Biochemist: Which surface does this minibinder cover on the tRNA-specific adenosine deaminase of Buchnera aphidicola subsp. Schizaphis graminum?

The target sequence is MKSNRDSYWMKIALKYAYYAEENGEVPIGAILVFQEKIIGTGWNSVISQNDSTAHAEIIALREAGRNIKNYRLVNTTLYVTLQPCMMCCGAIINSRIKRLVFGASYKDLKKNPFLKKIFINLEKNKLKIKKHIMRNECAKILSNFFKNKRF

The 85-residue starting binder is MTPLEEAFLNTLFGLQGLLMDDDVSDHEEDLLIPAFRRVRRYVLRDQVNARTAREVIRQLRAIIGDGGVSEQVKAALREMIRALQ

Structure prediction before any mutation:
């Protein structure tokens, strides 16, 4: 039941990655879901906002906090098209989300040994992590972007 | 998300996949790129409806009718058409 719904939500997150690409951004999208409702959305906006922290996850978490008027985002699931970086993992911890679902991993793009340790610590903090939902689709838009293919 | 919206997203992702497939020829890419751009535009501008679905189906059928398109690409496009109907 949850894994079938995870692909459903990831398709929506991936749509936001296409929004990022259209705006000349690294194509990463994210949504935060509570009780079958999207309460926050985001796509990479680093260039357009002149803000190195304006990752899809950060934007989605901030919007969700504003929408529910609470920085504690308990019992929510974050869907993001690419494995979160070190900064976003910190934000995820602070937000107290219940579940993280991501599409592509850095294994497909870039290795980071510190990130591996951070994910081990996330699981120790009772964060439920599900990997590689729509992995191929999430990786392909990133590959297309970094190869500078004109579609 | 409506079933038609989901079909458009699946079509978008499928066309992206074909364009990244090493077995797809330059000729096939030239035909697929305009379809990909059209579907992407309709998705991103909230223009998913019966009219735009018919336009996409017409375009996919035109690609299927081209003599330079492989059976593997035709099969993928037919699946997209079925989902869009």
């Amino acid at each position: 039941m949850k894994s079938n719904r995870d692909s459903y939500w990831m398709k929506i997150a991936l749509k936001y990655a296409y929004y990022a690409e259209e705006n000349g951004e690294v194509p990463i999208g994210a949504i935060l879901v509570f009780q079958e409702k999207i309460i926050g959305t985001g796509w990479n906006s680093v260039i357009s906002q002149n803000d190195s922290t304006a990752h899809a996850e950060i934007i989605a978490l901030r919007e969700a906090g504003r929408n529910i008027k609470n920085y504690r985002l308990v019992n929510t699931t974050l869907y993001v098209t690419l494995q979160p970086c070190m900064m976003c993992c910190g934000a995820i911890i602070n937000s107290r989300i219940k579940r993280l679902v991501f599409g592509a991993s850095y294994k497909d793009l870039k290795k980071n040994p510190f990130l591996k340790k951070i994910f081990i610590n996330l699981e120790k903090n009772k964060l439920k992590i599900k990997k590689h939902i729509m992995r191929n689709e999430c990786a392909k838009i990133l590959s297309n972007f970094f190869k500078n293919k004109r579609f | 998300m409506t079933p038609l919206e989901e079909a458009f997203l699946n079509t978008l992702f499928g066309l992206q996949g074909l364009l990244m497939d090493d077995d797809v020829s330059d000729h096939e890419e030239d035909l697929l790129i305009p379809a990909f751009r059209r579907v992407r535009r309709y998705v991103l501008r909230d223009q998913v409806n019966a009219r735009t679905a018919r336009e996409v189906i017409r375009q996919l059928r035109a690609i299927i009718g081209d003599g330079g398109v492989s059976e593997q690409v035709k099969a993928a496009l037919r699946e997209m058409i079925r989902a869009l109907q």

Structural biologist: Its first two helices cover the target's helical stretches from Y8 to E22 and from E137 to N144, along with loop residues M134 and F151. These structures and binding effects are all computed, with no binder made or assayed. Each variant is built on the best design so far, the template, and compared with it.

Biochemist: What does V43N do in helix 2?

Structural biologist: It is predicted to be strongly deleterious. Binder V43 rests against target K15, whereas the asparagine variant has no reliable placement on the target. A polar amide probably suits the hydrocarbon part of that lysine poorly.

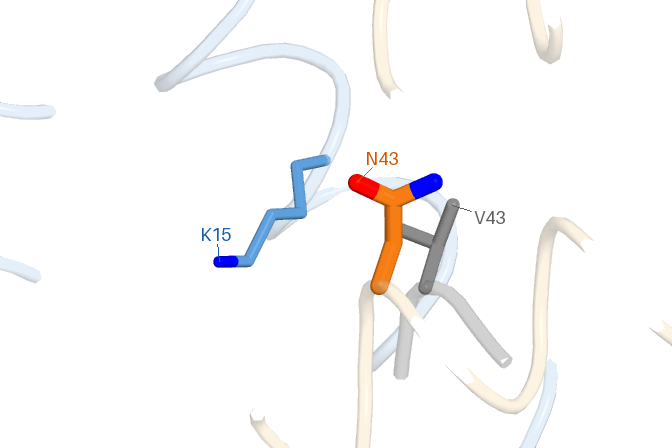
V43N beside target K15, with the old side chain gray, the new one orange and the target blue. Only one of the repeated predictions is pictured each time, with dashes for its possible hydrogen bonds; the text goes by what most predictions agree on, which may be fewer bonds.

Biochemist: What about E6Y and Q16F in helix 1, with I33W in helix 2?

Structural biologist: Together they are predicted to destabilize the complex greatly. Binder Y6 touches target Y8 and K11 but loses the salt bridge to K11. F16 reaches more of the target while giving up a hydrogen bond to its Y18, and W33 still meets its F151. Lost polar contacts or added bulk could be responsible.

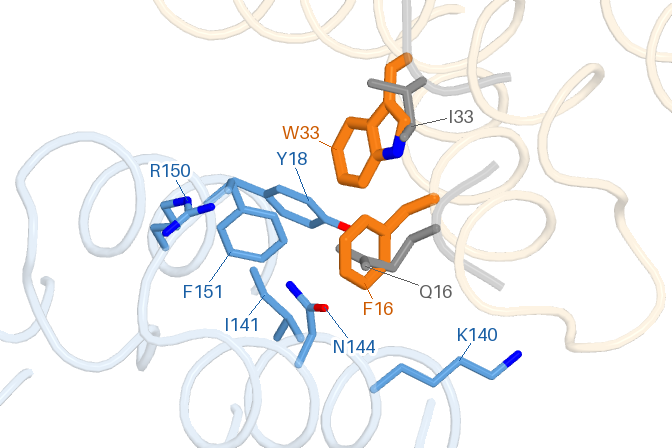
Q16F and I33W with target Y18, K140, I141, N144 and F151.

Biochemist: And Q16H, L19A and M20A, all in helix 1?

Structural biologist: This set is predicted to be beneficial and becomes the template. Binder H16 keeps the hydrogen bond to target Y18, adds one to N144, and nestles against Y18, I141 and F151. Both alanines touch target F151, while methionine's contacts with K140, S143 and N144 disappear. Histidine's polar ring plausibly suits this mixed surface, though the substitutions are not separated here.

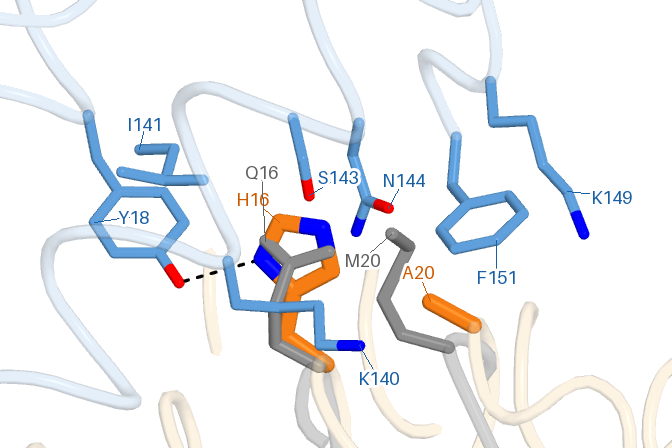
Q16H and M20A among target Y18, K140, I141, S143, N144 and F151.

Biochemist: How does H16F fare alongside F36Y in helix 2?

Structural biologist: The pair is predicted to be neutral, so the template stays. Binder F16 exchanges histidine's hydrogen bonds for broader packing, and Y36 keeps phenylalanine's target partners, Y18 and F151. Binder R40 shifts from the target's F151 backbone to salt bridges with E21 and E22. The gains and losses may cancel.

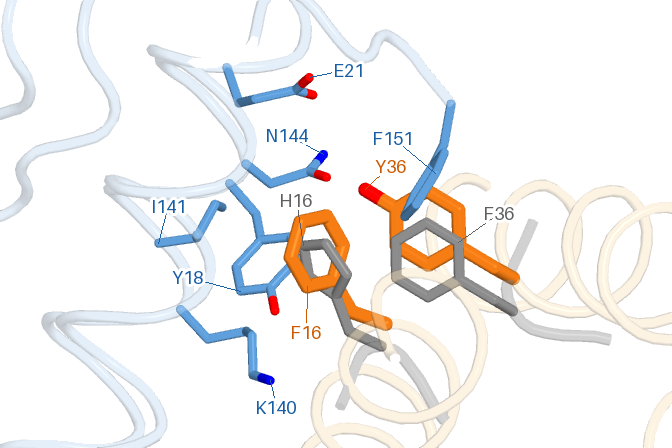
H16F and F36Y with target Y18, E21, I141, N144 and F151.

Biochemist: Suppose helix 1 takes L12H, and helix 2 takes E29W and R37W?

Structural biologist: A large destabilization is predicted, with no trustworthy binding arrangement. In the template, L12 lies against target Y18, E29 only grazes target F151, and R37 both packs against F151 and hydrogen-bonds to its backbone. Losing the leucine or arginine contacts could matter, as could accommodating the tryptophans.

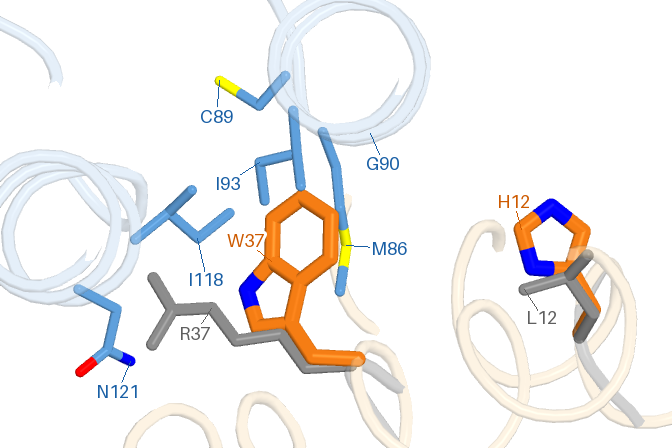
R37W and L12H, with the template overlaid on the variant, near target M86, C89, I93 and I118.

Biochemist: What happens with D46N, in the loop after helix 2?

Structural biologist: It is predicted to be deleterious. Either side chain only brushes target Y19, so the direct contacts do not explain it. Elsewhere, binder R40 comes close to target R150, and repulsion between these positive charges may contribute.

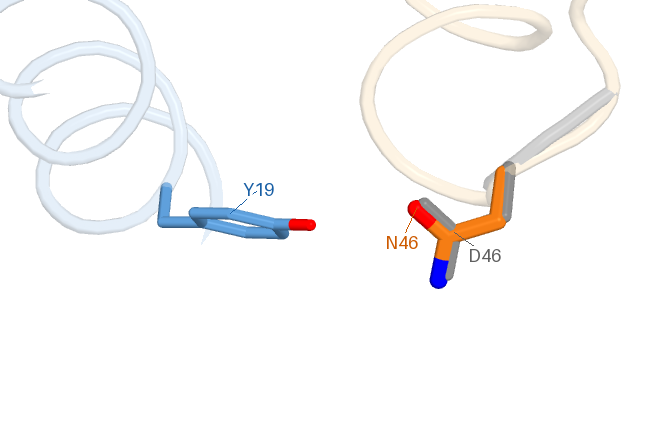
D46N beside target Y19.

Biochemist: What comes of A19L with E29K?

Structural biologist: They are predicted to stabilize the complex, and both enter the template. The restored leucine contacts target F151, as alanine does, while binder A20 loses its contact there. K29 has no consistent target partner. Leucine may cover the aromatic ring better, or the charge reversal may help indirectly.

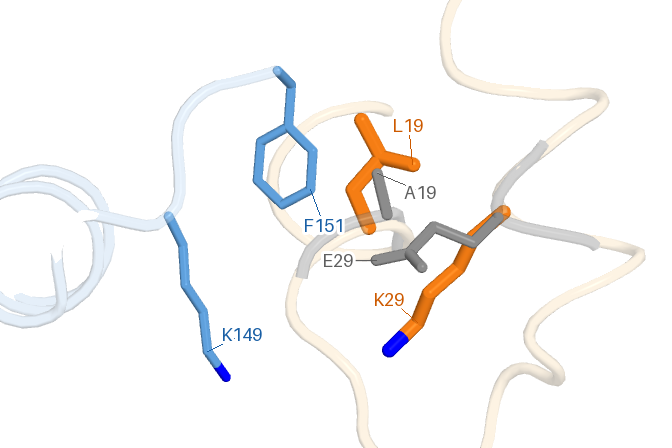
A19L and E29K near target K149 and F151.

Biochemist: How about N10D in helix 1, R40K in helix 2 and A76P in helix 4?

Structural biologist: The predicted effect is neutral, and none is kept. Binder D10 replaces a hydrogen bond to target K11 with a salt bridge. K40 pairs with target E22 in place of arginine's bond to the F151 backbone, and binder F36 loses target Y18. Position 76 makes no lasting target contact, although proline could strain its helix.

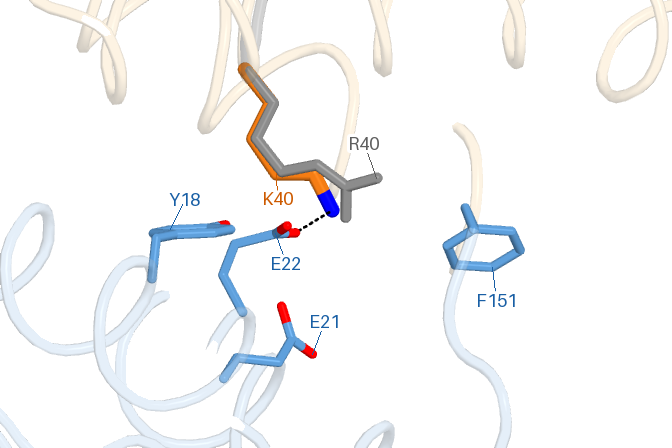
R40K with target Y18, E21, E22 and F151.

Biochemist: And if R40K comes with H16Q and A20M?

Structural biologist: That variant is predicted to be highly deleterious. Binder Q16 still hydrogen-bonds to target Y18 but lacks histidine's bond to N144 and its packing against F151. M20 reaches target S143, N144 and F151, and K40 forms salt bridges with target E21 and E22, apparently without compensating. Losing histidine is a plausible cause, though it is not isolated.

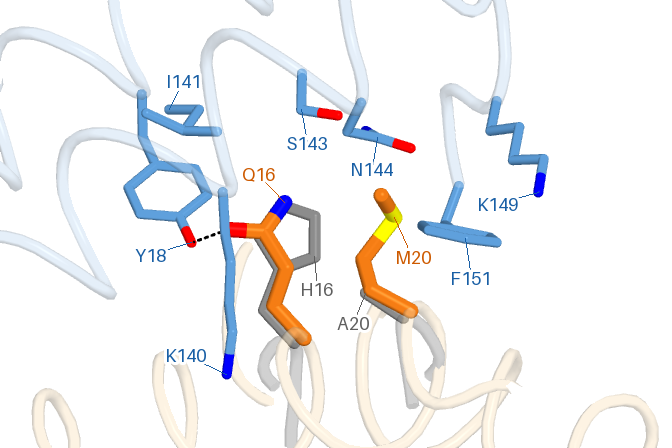
H16Q and A20M among target Y18, I141, S143, N144 and F151.

Biochemist: What of L19V with the loop substitutions D46N and V48T?

Structural biologist: Little change is predicted, so the template stands. Binder V19 maintains contact with target F151, and A20 regains it. Position 46 still skims target Y19, and neither residue at 48 engages the target steadily. Valine seems an adequate hydrophobic partner here, but the contacts leave unclear why D46N carries no net cost in this company.

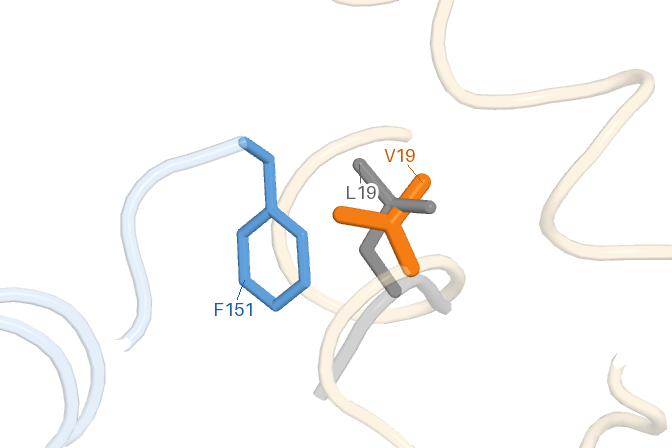
L19V beside target F151.

Biochemist: What does N10D do by itself?

Structural biologist: It is predicted to be slightly beneficial and is carried forward. Asparagine's hydrogen bond to target K11 becomes a salt bridge. Aspartate offers nearly the same shape with a complementary charge. The gain may be small because binder E6 already pairs with that lysine.

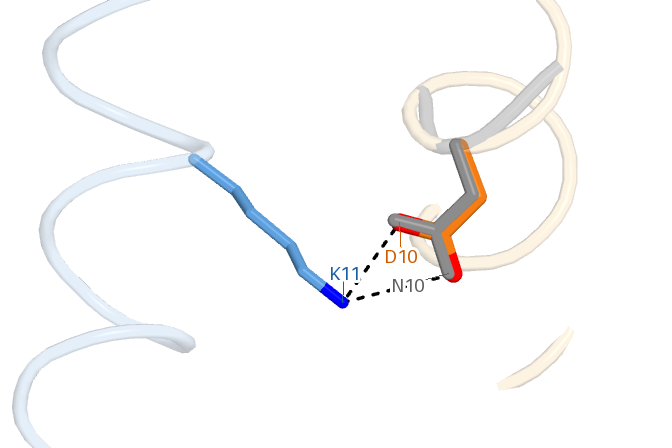
N10D beside target K11.

Biochemist: How does H16Q fare with E79A in helix 4?

Structural biologist: The pair is predicted to destabilize the complex. Glutamine retains target Y18 but loses the hydrogen bond to N144 and the packing against I141 and F151. Binder position 79 has no regular target contact before or after, which points toward position 16, though an indirect effect of E79A remains possible.

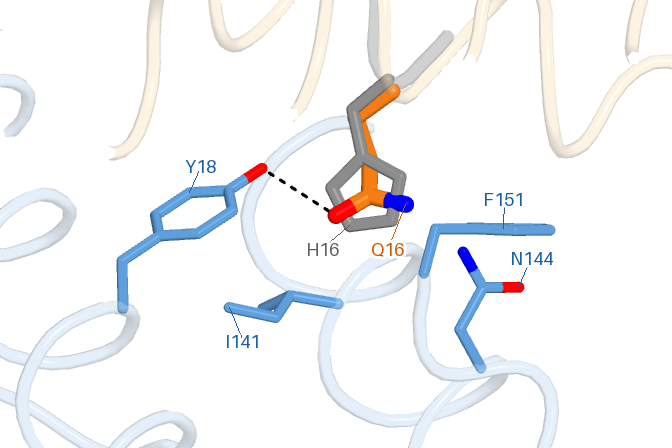
H16Q with target Y18, I141, N144 and F151.

Biochemist: And S25T in a loop, combined with R40K and with Q72R in helix 4?

Structural biologist: They are predicted to be neutral and are left out. Binder positions 25 and 72 form no persistent contacts with the target. K40 gains a salt bridge to target E22, while positions 37 and 40 both lose their hydrogen bonds to the target's F151 backbone. It looks like a roughly even exchange.

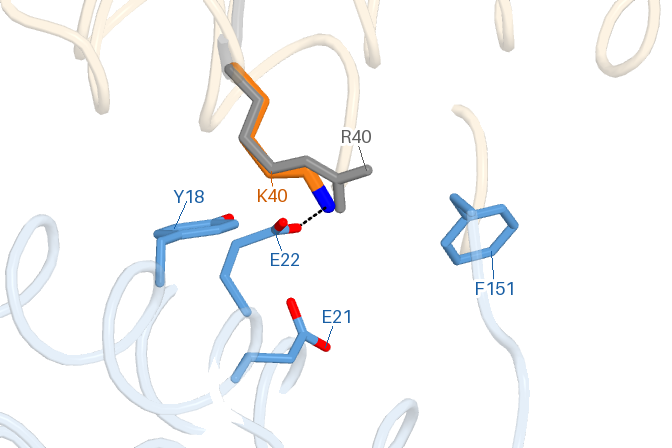
R40K near target Y18, E21, E22 and F151.

Biochemist: What follows from M1F at the binder's N terminus, plus D10R and F36W?

Structural biologist: These are predicted to destabilize the complex severely, and no dependable pose emerges. In the template, M1 lies against target Y8 and I12, D10 pairs with target K11, and F36 meets target Y18 and F151. Arginine could repel that lysine and the larger rings might fit poorly, but the causes cannot be separated.

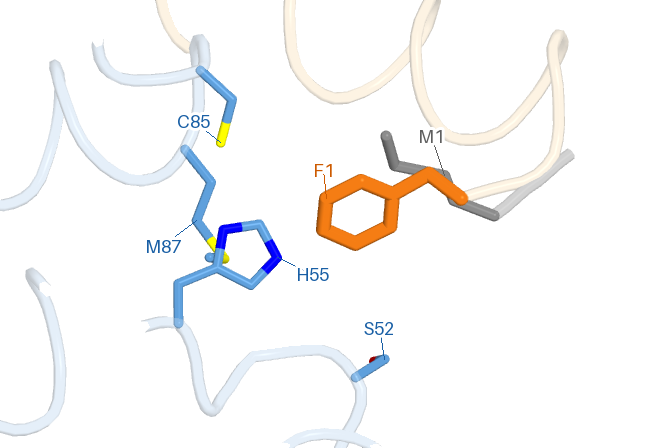
M1F, with the template overlaid on the variant, near target S52, H55, C85 and M87.

Biochemist: What is the effect of R40K alone?

Structural biologist: It is predicted to be neutral, so arginine stays. Lysine leaves the target's F151 backbone, lies against Y18 and forms salt bridges with E21 and E22. Binder R37 also loses its hold on target F151. A positive side chain at position 40 seems to have alternative partners of similar value.

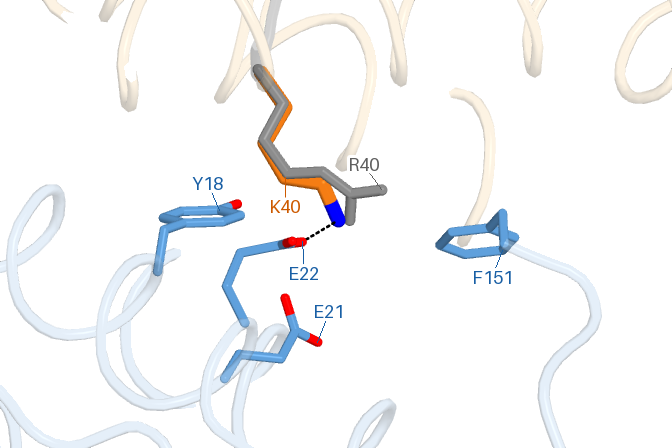
R40K among target Y18, E21, E22 and F151.

Biochemist: And I33S in helix 2?

Structural biologist: Predicted stability is essentially unchanged, and the template keeps isoleucine. I33 leans on target F151, whereas the small, polar serine hardly reaches it. This contact appears dispensable, perhaps because binder H16, L19, F36 and R37 also surround that residue.

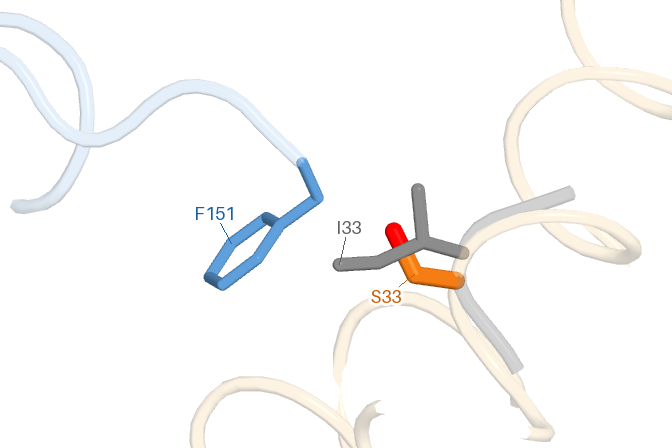
I33S beside target F151.

Biochemist: What about R37L, a turn along the same helix?

Structural biologist: A strongly deleterious effect is predicted. Arginine packs against target F151 and hydrogen-bonds to its backbone, while leucine's side chain scarcely reaches it and cannot make that bond. Binder H16 and I33 also lose target F151, and H16 loses its hydrogen bond to target N144. R37 may help position the end of the target chain for its neighbors.

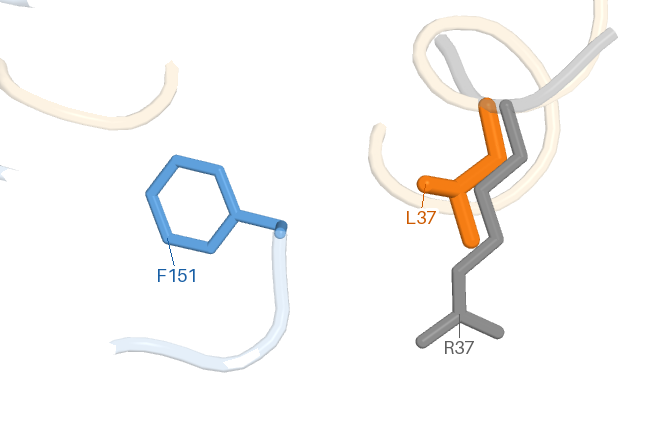
R37L beside target F151.

Biochemist: How do E6Y, F36V and R45Q fare together?

Structural biologist: They are predicted to be very deleterious, leaving the binder's placement uncertain. The substitutions remove the charges that pair E6 with target K11 and R45 with target E22, along with the ring that meets target Y18 and F151. Any of these losses could contribute.

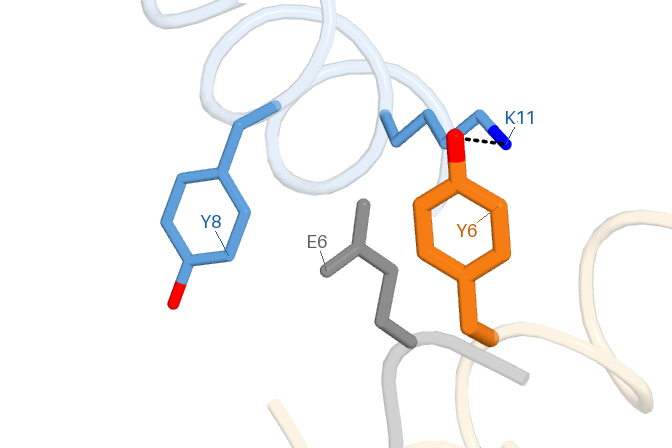
E6Y with target Y8 and K11.

Biochemist: Which design comes out best overall?

Structural biologist: The template carrying N10D, Q16H, M20A and E29K, with position 19 back at its original leucine. It is predicted to form a far more stable complex than the starting binder, and its interface is modelled with confidence.

Its sequence is MTPLEEAFLDTLFGLHGLLADDDVSDHEKDLLIPAFRRVRRYVLRDQVNARTAREVIRQLRAIIGDGGVSEQVKAALREMIRALQ

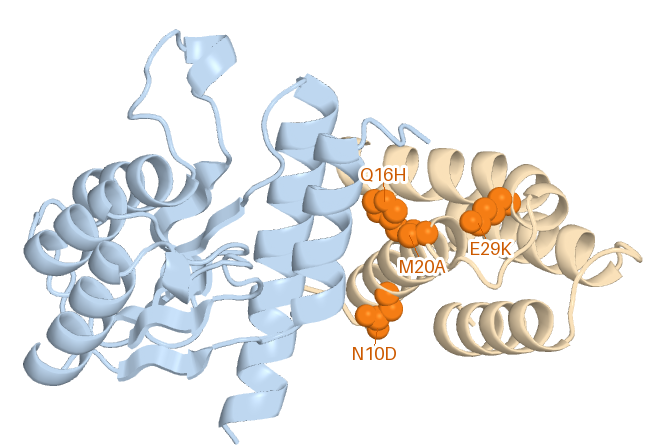
The whole final complex, with the target pale blue, the binder pale orange and the side chains that differ from the start as orange spheres.

Biochemist: So what does this target want from a binder?

Structural biologist: The predictions favor hydrophobic cover for target Y18 and F151, supported by well-placed polar groups. Binder L12, F13, L19 and F36 supply that cover, while M1, L9, V43 and L44 extend it along the target's first helix. Single substitutions give the clearest support to arginine at 37, which reaches the target's F151 backbone, and nonpolar valine at 43, against target K15.

At binder position 16, the combined variants favor histidine over glutamine, probably because it links target Y18, N144 and F151, although phenylalanine is tolerated alongside F36Y. A small alanine at 20 accompanies the favored histidine. Acidic residues at 6 and 10 complement target K11, and basic R45 complements target E22. Position 40 accepts either arginine or lysine, and 33 tolerates serine.

The predictions argue against V43N, R37L and D46N on its own. They also disfavor combinations that bring in bulky aromatic residues while removing the salt bridges to target K11 or the bond from binder R37 to target F151.